User: What surface of spermidine synthase does this 82-residue minibinder cover?

Target: MEELRTLARHTGPHGELALRLRTGPDGEVHELVVDGAFAMDSRETASERRLAGLVAEHGALGRVLVGGLGLGYTATALLEAGAGRVEVVELEAALVRWAHEGVTPQLGALATHPRCRLHVDDVARWIATAEPGSLDAVVLDVDNGPDFLIHPGNAELYQTPRLAAALRLLRPGGVLVVWCQHRTPQLRERLSELGPTAEEVVPVEREGHRLEYALYTVRADPSGTAIVQP

Starting binder: MTDKELAKLMIEAYKELSKKYDPKEVVKKLQKEVMKTDAKSYFDAYFMLYEFYQKIQDNPEKSAKENLKELAELLEEFYKKV

Co-folded model of the target and the binder:
């Protein structure tokens, strides 16, 4: 039988952010809940590991921008794969504070990692102001995808102008990866208009239910088209 | 709360939400209510609803009425199980 304990809670303009610990016969599982929506847990992290694998397969493990902290598994997977530097941009200040406080072992380890920096900011602003051609990879793990937004302001991140801006941050041959909690055909179409695009479905099972996460990968033009600023 | 209380909470919320919202929105709002509870089966309920959301998306030919009927049946089935 499982027990549930809230480790941290914060109420802000976008609703409640809660970090919970579920303890049962199979061990401990950390869960992140945002405004009543399940965001992720520590039990099933296959899509984060596959995401890091995709970045590695594209040779893009130098400097990586990650939109979204979550429970820290995306950034951790990138570091374990050998990323030279990971910049994590997280909108919720409370989540970054909990990481620095070590509320979970995973977040605490990430907050002190020498190749990782956590920033409280809007990733859209980072994309708009960062130096073009400065990154090997951009990972958008900010929300559940365009159909299941936790933060309504994130809707624009999944539109062509913002996706194009993210691609301009990449060095030649770099990669943009977008995580979605399910297949998103309209997003796939928009990404395909911007560059060579692949979809990979990561099937998982949770509590006897089958889920299919989706990873979208877009390659930057190897000729260096990211040089031009708007 | 108990799992039976969770199941009843979902059924009561469904009755009010289905008057106002389309099936996808009803599912999302039910998920929010489930995650506010400390019932042992809250995770099973959450992912049951997630799977149902996927079925709505994968079957766009189904009407809102059909989807709401199936959702009600799913909630009654959960109530009987717990």
């Amino acid at each position: 039988m499982e027990e549930l304990r809230t480790l941290a809670r914060h109420t802000g303009p976008h609703g409640e952010l809660a970090l919970r610990l579920r303890t049962g016969p199979d061990g401990e599982v950390h869960e992140l809940v945002v405004d009543g929506a399940f965001a992720m847990d520590s039990r099933e992290t296959a899509s984060e590991r596959r995401l890091a694998g995709l970045v590695a397969e594209h040779g893009a493990l130098g400097r990586v921008l990650v939109g979204g902290l979550g429970l820290g598994y995306t950034a951790t997977a990138l570091l374990e794969a050998g990323a030279g530097r990971v910049e994590v941009v997280e909108l919720e200040a409370a989540l970054v504070r909990w990481a620095h406080e070590g509320v979970t072992p995973q977040l605490g380890a990430l907050a002190t990692h020498p190749r990782c920096r956590l920033h409280v900011d809007d990733v859209a602003r980072w994309i708009a102001t960062a130096e073009p051609g400065s990154l090997d990879a951009v990972v958008l793990d900010v929300d559940n995808g365009p159909d299941f937004l936790i933060h309504p302001g994130n809707a624009e991140l999944y539109q062509t102008p913002r996706l194009a801006a993210a691609l301009r941050l990449l060095r030649p041959g770099g990669v943009l990866v977008v995580w979605c909690q399910h297949r998103t055909p309209q997003l796939r179409e928009r990404l395909s208009e911007l560059g060579p695009t692949a979809e990979e479905v990561v099937p998982v099972e949770r509590e006897g239910h089958r889920l299919e996460y989706a990873l979208y990968t877009v390659r930057a033009d190897p000729s260096g088209t990211a040089i031009v600023q708007p | 709360m108990t799992d039976k209380e969770l199941a009843k909470l979902m059924i009561e919320a469904y009755k009010e939400l289905s008057k106002k919202y389309d099936p996808k929105e009803v599912v999302k709002k039910l998920q929010k209510e489930v995650m506010k509870t400390d019932a042992k089966s809250y995770f099973d309920a959450y992912f049951m609803l997630y799977e149902f959301y996927q079925k709505i998306q994968d079957n766009p030919e189904k009407s809102a009425k059909e989807n709401l009927k199936e959702l009600a049946e799913l909630l009654e089935e959960f109530y009987k199980k717990v």

Model: It lies across several strands and their neighboring loops. The binder's second helix meets the target around D35, G36 and F148, while its third helix runs from target R22 and F38 over H209 and L211 to Q181. All structures and binding effects here are computed predictions, not laboratory measurements.

User: Take the starting binder as the reference, replaced whenever a candidate beats it. Its E51, in helix 3, lies against target H209 and hydrogen-bonds to it. For predicted binding, is E51Y an upgrade or a downgrade?

Model: A large downgrade. The candidate has no reliable placement on the target, so its contacts are unknown. A bulky ring may be a poor substitute for a carboxylate beside that histidine.

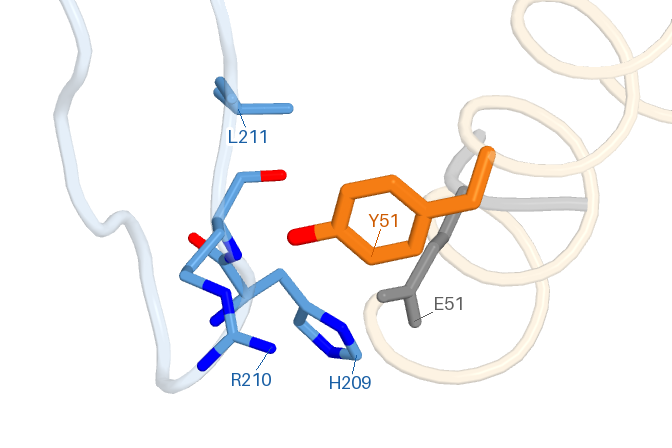
E51Y near target H209, R210 and L211, with the old side chain gray, the new one orange and target residues blue. Each close-up shows one of several predicted models, with close polar atoms joined by dashes; some don't hold up in repeat predictions, and the text doesn't count them.

User: In helix 2, K32 forms a salt bridge with target D35, and M35 touches target R20, V33 and G36. The binder's loop residue D38 has no steady partner. Predicted verdict on K32S, M35Q and D38L together?

Model: Strongly detrimental. No dependable bound arrangement emerges. Losing a positive charge and a nonpolar contact could matter, but the three mutations cannot be separated.

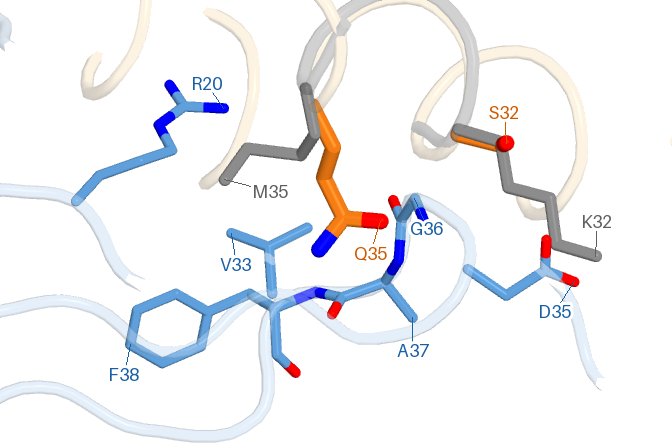
M35Q and K32S, laid onto the reference pose, near target R20, V33, D35 and G36.

User: In helix 3, F47 sits among target F38, R206, H209 and L211, E51 bonds to H209, and Q54 grazes L211 and E212. Tell me what F47E, E51D and Q54M do to predicted affinity.

Model: They lower it sharply, leaving the binder's position uncertain. Putting a charge where a phenyl ring meets nonpolar side chains is a plausible cause, though the other mutations may contribute.

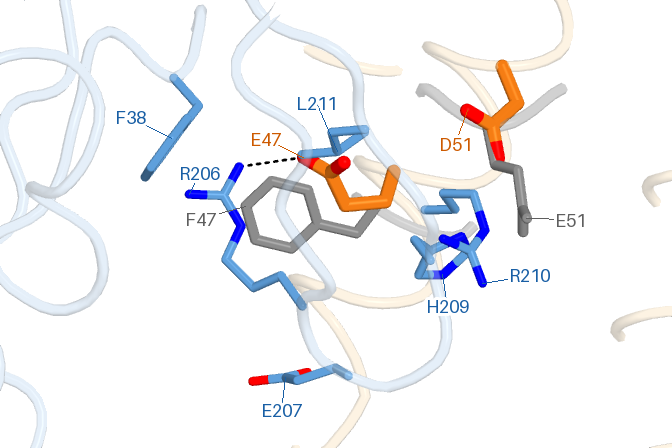
F47E and E51D near target F38, R206, H209 and L211.

User: Is Q54Y alone, at that lightly engaged glutamine, a predicted upgrade?

Model: Yes, an upgrade, and it becomes the reference. Y54 hydrogen-bonds to target Q181 and rests against Q181 and H182. Binder Q57 also reaches target D147, and binder D58 bonds to H182, so the gain may come from engaging these loops more fully.

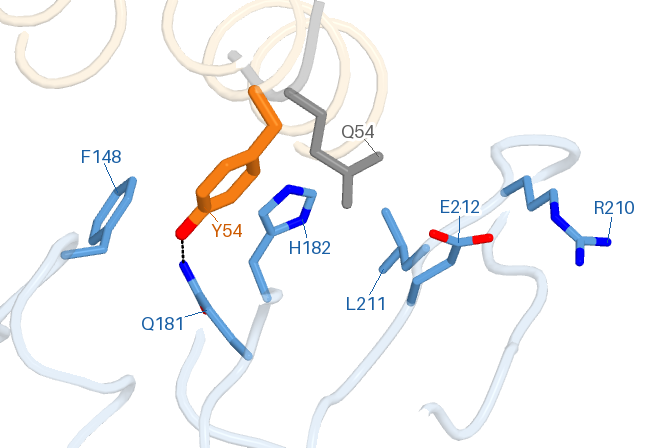
Q54Y near target Q181, H182, L211 and E212.

User: One turn away, binder Y50 contacts target Q181 and L211 and bonds to the Q181 backbone. Is Y50Q an upgrade or a downgrade for modelled binding?

Model: An upgrade, and it is carried forward. Q50 keeps both neighbors, hydrogen-bonds to Q181 and touches target F148, while binder K28 gains a bond to the target L149 backbone. A slimmer, flexible amide may let the helices settle better.

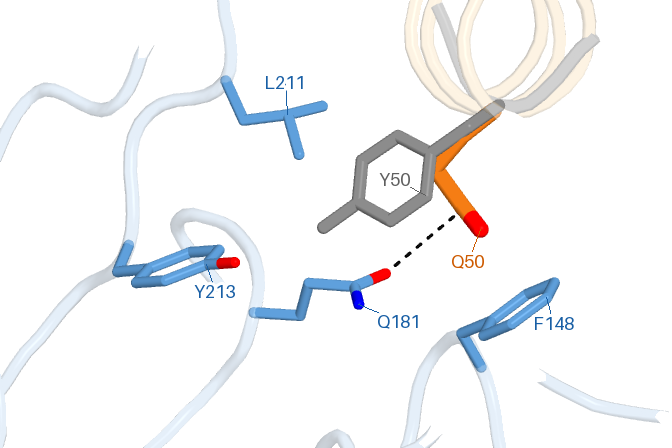
Y50Q near target F148, Q181 and L211.

User: Binder M48, in helix 3, leans on target H209. What is the computed verdict on M48S?

Model: Neutral, so the reference keeps methionine. Serine hydrogen-bonds to H209, which may offset the lost packing.

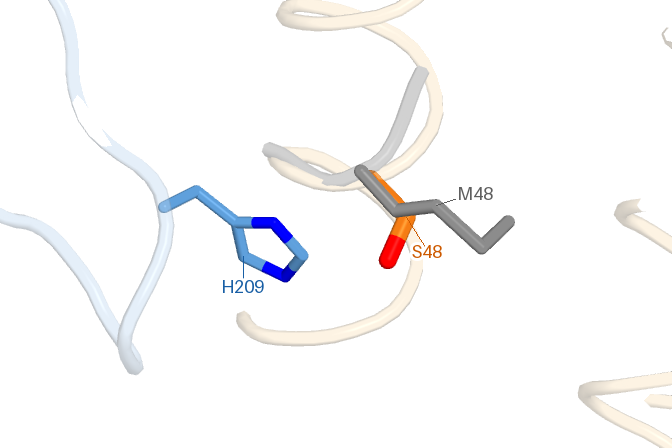
M48S beside target H209.

User: Binder K32 pairs with target D35 and touches G36. What is K32D expected to do to affinity?

Model: Lower it greatly. The salt bridge disappears, and D32 only brushes G36. Placing an acid near the target's D35 probably turns attraction into repulsion.

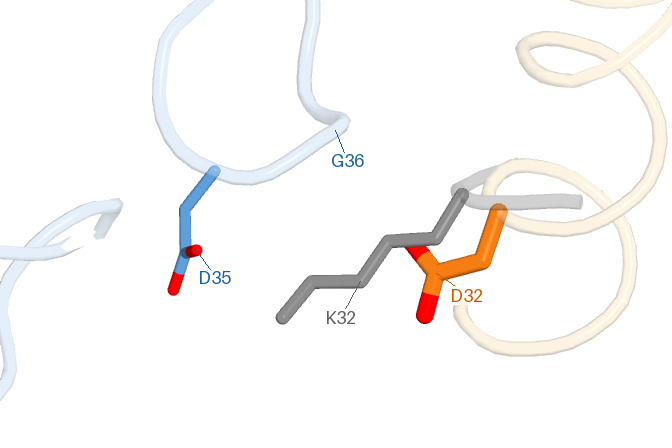
K32D near target D35 and G36.

User: Binder K28 and Y53 both contact target F148, and bond to the backbones of L149 and D147 respectively. Binder Y54 engages Q181 and H182. Is combining K28L, Y53F and Y54S a predicted upgrade?

Model: No, a large downgrade. L28 still meets F148, but F53 moves to H182, which S54 hardly reaches. All three positions lose their hydrogen bonds to the target loops, a likely collective cost.

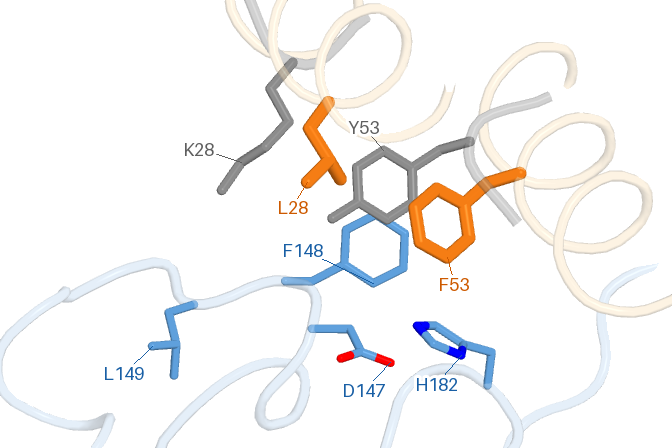
K28L and Y53F near target D147, F148, L149 and H182.

User: Early in helix 3, Y42 lies against target L4, R22 and E31, hydrogen-bonding to R22 and E31. In the predictions, is Y42W an upgrade or a downgrade?

Model: A downgrade. Tryptophan contacts target E31 and F38 without those bonds. The tyrosine hydroxyl seems to suit this charged patch better than a larger ring does.

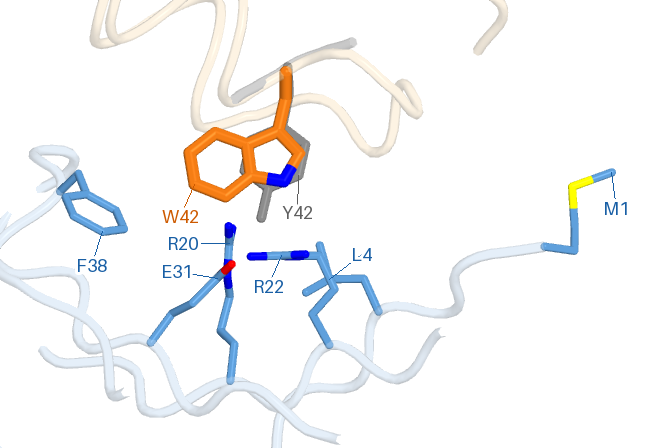
Y42W near target L4, R22, E31 and F38.

User: Binder F43 touches target R22, F38, R206 and E207. Binder Y53 still meets D147 and F148, and Y54 meets Q181 and H182. Predicted verdict on F43L, Y53R and Y54Q?

Model: Beneficial, and this candidate becomes the reference. L43 retains R22, F38 and E207, and R53 lies against F148. The restored Q54 now bonds to target H182 and the backbones of R210 and E212, while binder K24 bonds to the D147 backbone. This wider polar network may explain the gain, but no single mutation can take the credit.

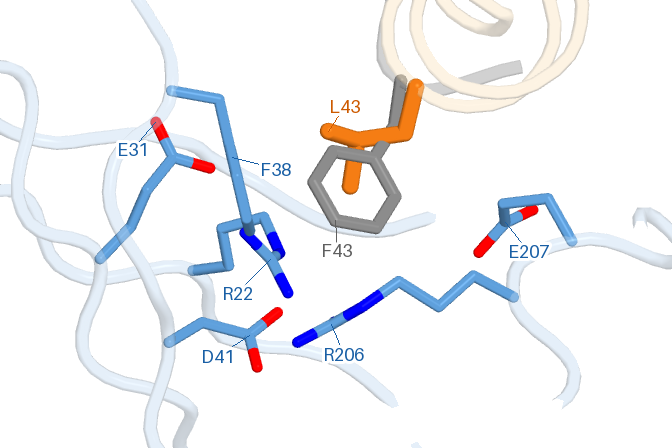
F43L near target R22, F38, R206 and E207.

User: Binder Q50 hydrogen-bonds to target Q181 and nestles against it and L211. Tell me what Q50H does to computed affinity.

Model: It lowers it. Histidine keeps both neighbors but loses the hydrogen bond, and the bonds from binder K24 to target D147 and binder Q54 to target H182 go too. The rigid ring probably cannot place its polar atoms as glutamine does.

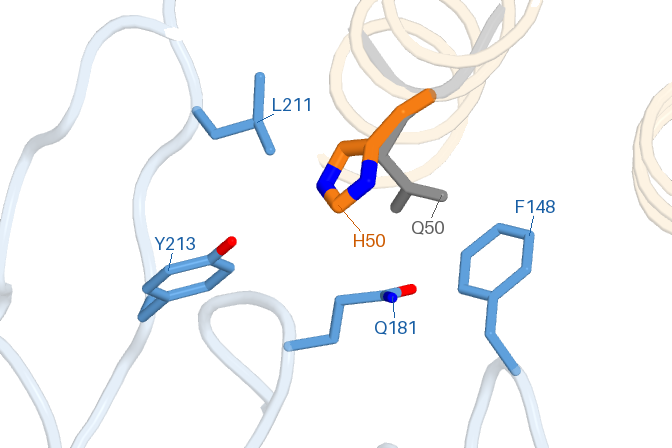
Q50H near target F148, Q181 and L211.

User: Binder F47 is now surrounded by target F38, R206, E207, H209 and L211. Is F47R an upgrade in modelled binding?

Model: No, a severe downgrade. Arginine forms a salt bridge with E207 but sits close to the positive R206. The binder shifts, and K24, K28 and K32 in helix 2 lose polar contacts. The site appears to prefer an uncharged ring.

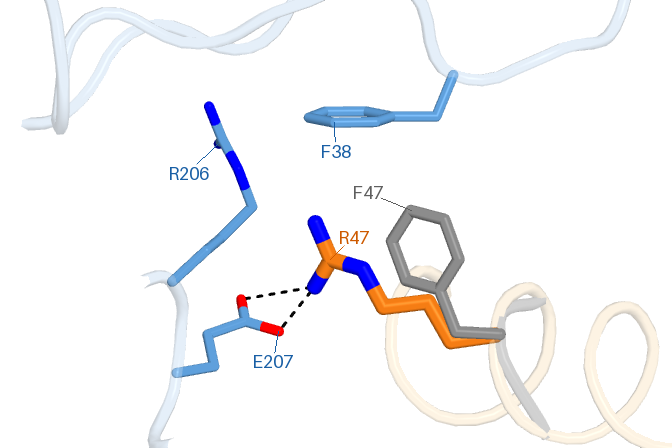
F47R near target F38, R206 and E207, with the old binder laid onto the new pose.

User: Binder K32 has its salt bridge to target D35, a bond to that residue's backbone and contact with G36. Is K32N a predicted upgrade or downgrade?

Model: Neither; a sideways move, and lysine stays. N32 only skims target G36 and A37, while binder E51 gains contacts with H209 and the R210 backbone. The salt bridge looks dispensable here, suggesting that K32D suffers mainly from its negative charge.

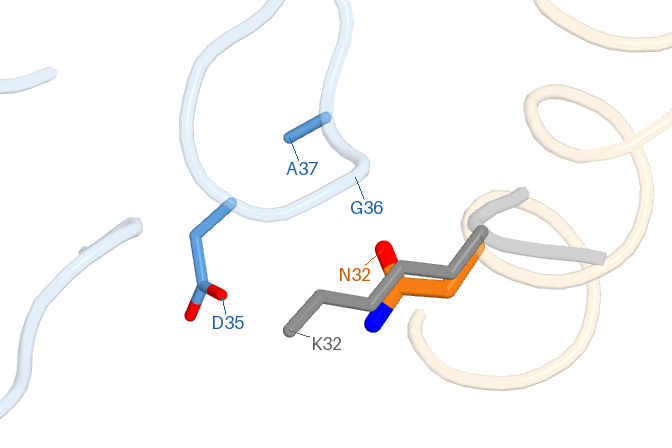
K32N near target D35, G36 and A37.

User: Binder M48 still rests on target H209. Computed verdict on M48S in the current reference?

Model: Detrimental. This time serine scarcely reaches H209 and makes no hydrogen bond, and binder K24 and K32 lose their bonds to the target backbone. Shortening this side chain may be tolerable only when a new bond compensates.

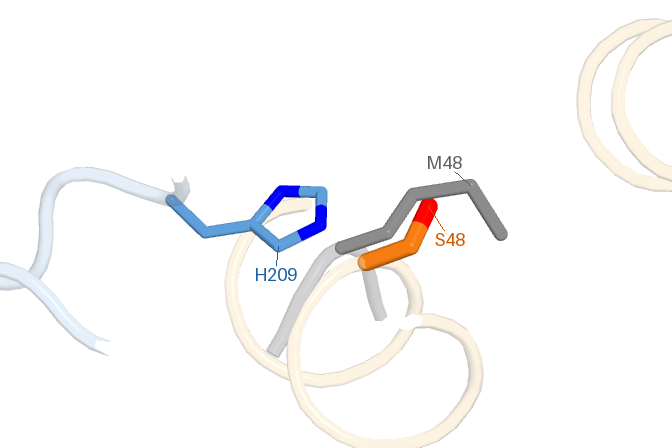
M48S beside target H209.

User: K24, in helix 2, bonds to the backbone of target D147. What does K24E do to expected affinity?

Model: It lowers it. E24 makes only glancing contact with target D147 and F148, and binder Q54 loses its bond to the R210 backbone. Glutamate cannot donate a hydrogen bond as lysine does, and D147 may repel it.

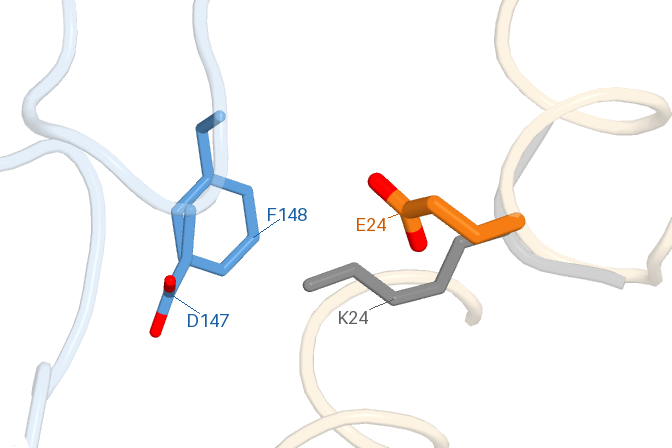
K24E near target D147 and F148.

User: Binder F47 occupies the patch around target F38 and L211, M48 meets H209, and Q54 bonds to H182, R210 and E212. Are F47E, M48Q and Q54R together a predicted upgrade?

Model: No, a steep downgrade. E47 retains only H209, which Q48 just grazes, and R54 holds H182 without the backbone bonds. The result fits a dislike of charge at position 47, although it does not isolate that effect.

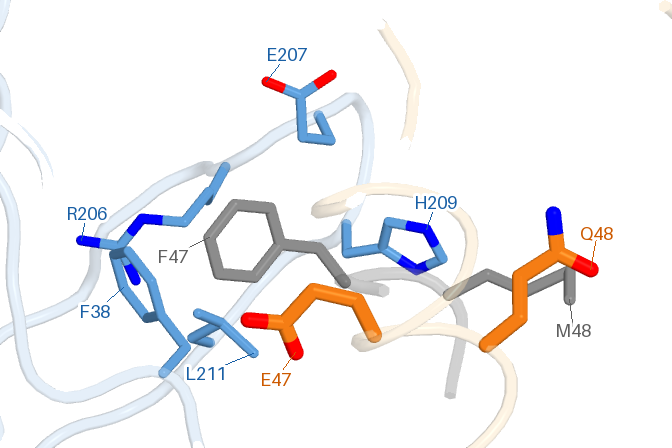
F47E and M48Q near target F38, R206, H209 and L211.

User: D58, in helix 3, bonds to target H182 and forms a salt bridge with R183, close to the acidic E212. For predicted binding, is D58E an upgrade or a downgrade?

Model: A downgrade. E58 loses H182 and R183 yet stays near E212. The extra methylene probably carries the carboxylate past its partners while leaving the repulsion.

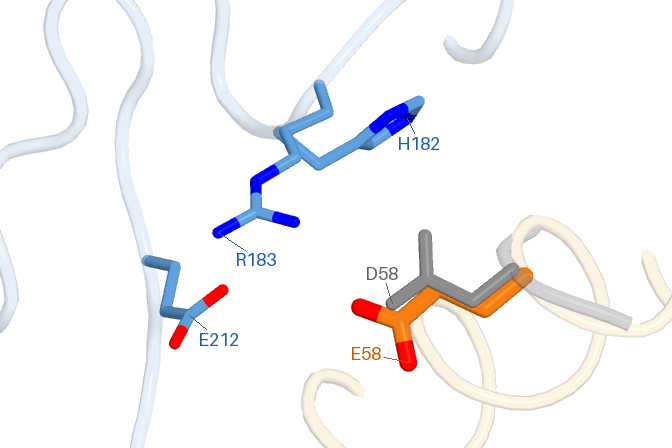
D58E near target H182, R183 and E212.

User: Binder M35 touches target F38, F47 spans its patch from F38 to L211, and R53 lies on F148. Modelled verdict on M35S, F47T and R53H?

Model: Strongly detrimental. S35 hydrogen-bonds to target R20 and G36, and T47 to R206, but neither touches F38. H53 leaves F148 for faint contact with H182. The new polar contacts apparently cannot replace the packing this combination gives up.

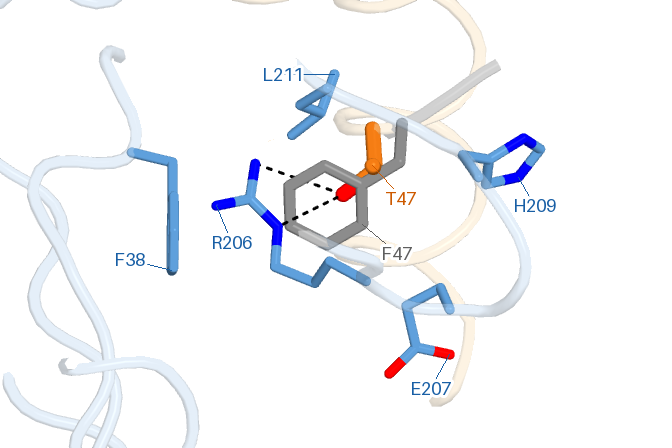
F47T near target F38, R206, H209 and L211.

User: Which candidate ranks highest overall?

Model: The one carrying F43L, Y50Q and Y53R, with position 54 back at its starting glutamine. Its predicted binding is far better than the starting binder's, and its interface is modelled with confidence.

Sequence: MTDKELAKLMIEAYKELSKKYDPKEVVKKLQKEVMKTDAKSYLDAYFMLQEFRQKIQDNPEKSAKENLKELAELLEEFYKKV

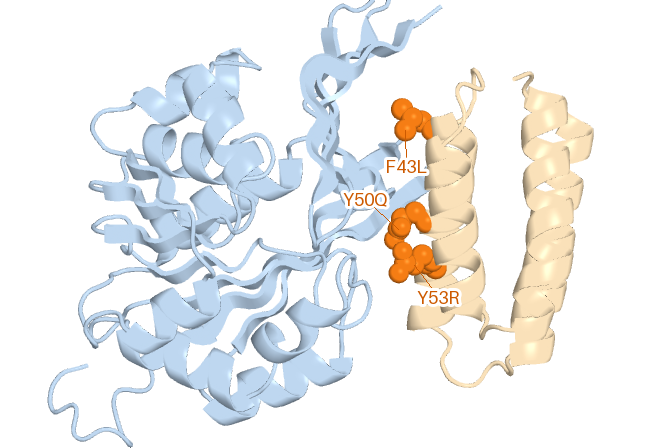
The whole final complex, with the target pale blue, the binder pale orange and side chains that differ from the start as orange spheres.

User: What does this target want from a binder?

Model: The predictions favor a nonpolar center on helix 3, with F47 against target F38, H209 and L211, flanked by binder L43, Y46 and M48. Every candidate that makes position 47 charged or small fares far worse, though only arginine is tried alone.

Around that center, they favor hydrogen-bonding side chains of the right reach: binder Y42 for target E31, Q50 for Q181, E51 for H209, and the short D58 for H182 and R183. At binder position 54, either tyrosine or glutamine can engage H182, depending on the surrounding mutations. On helix 2, lysines at 24 and 28 reach the backbone of the target's D147 to L149 loop, and position 32 accepts lysine or asparagine.

They disfavor acids at binder positions 24 and 32, tryptophan at 42, tyrosine or histidine at 50, tyrosine at 51 and a longer acid at 58. Serine at 48 is neutral at best.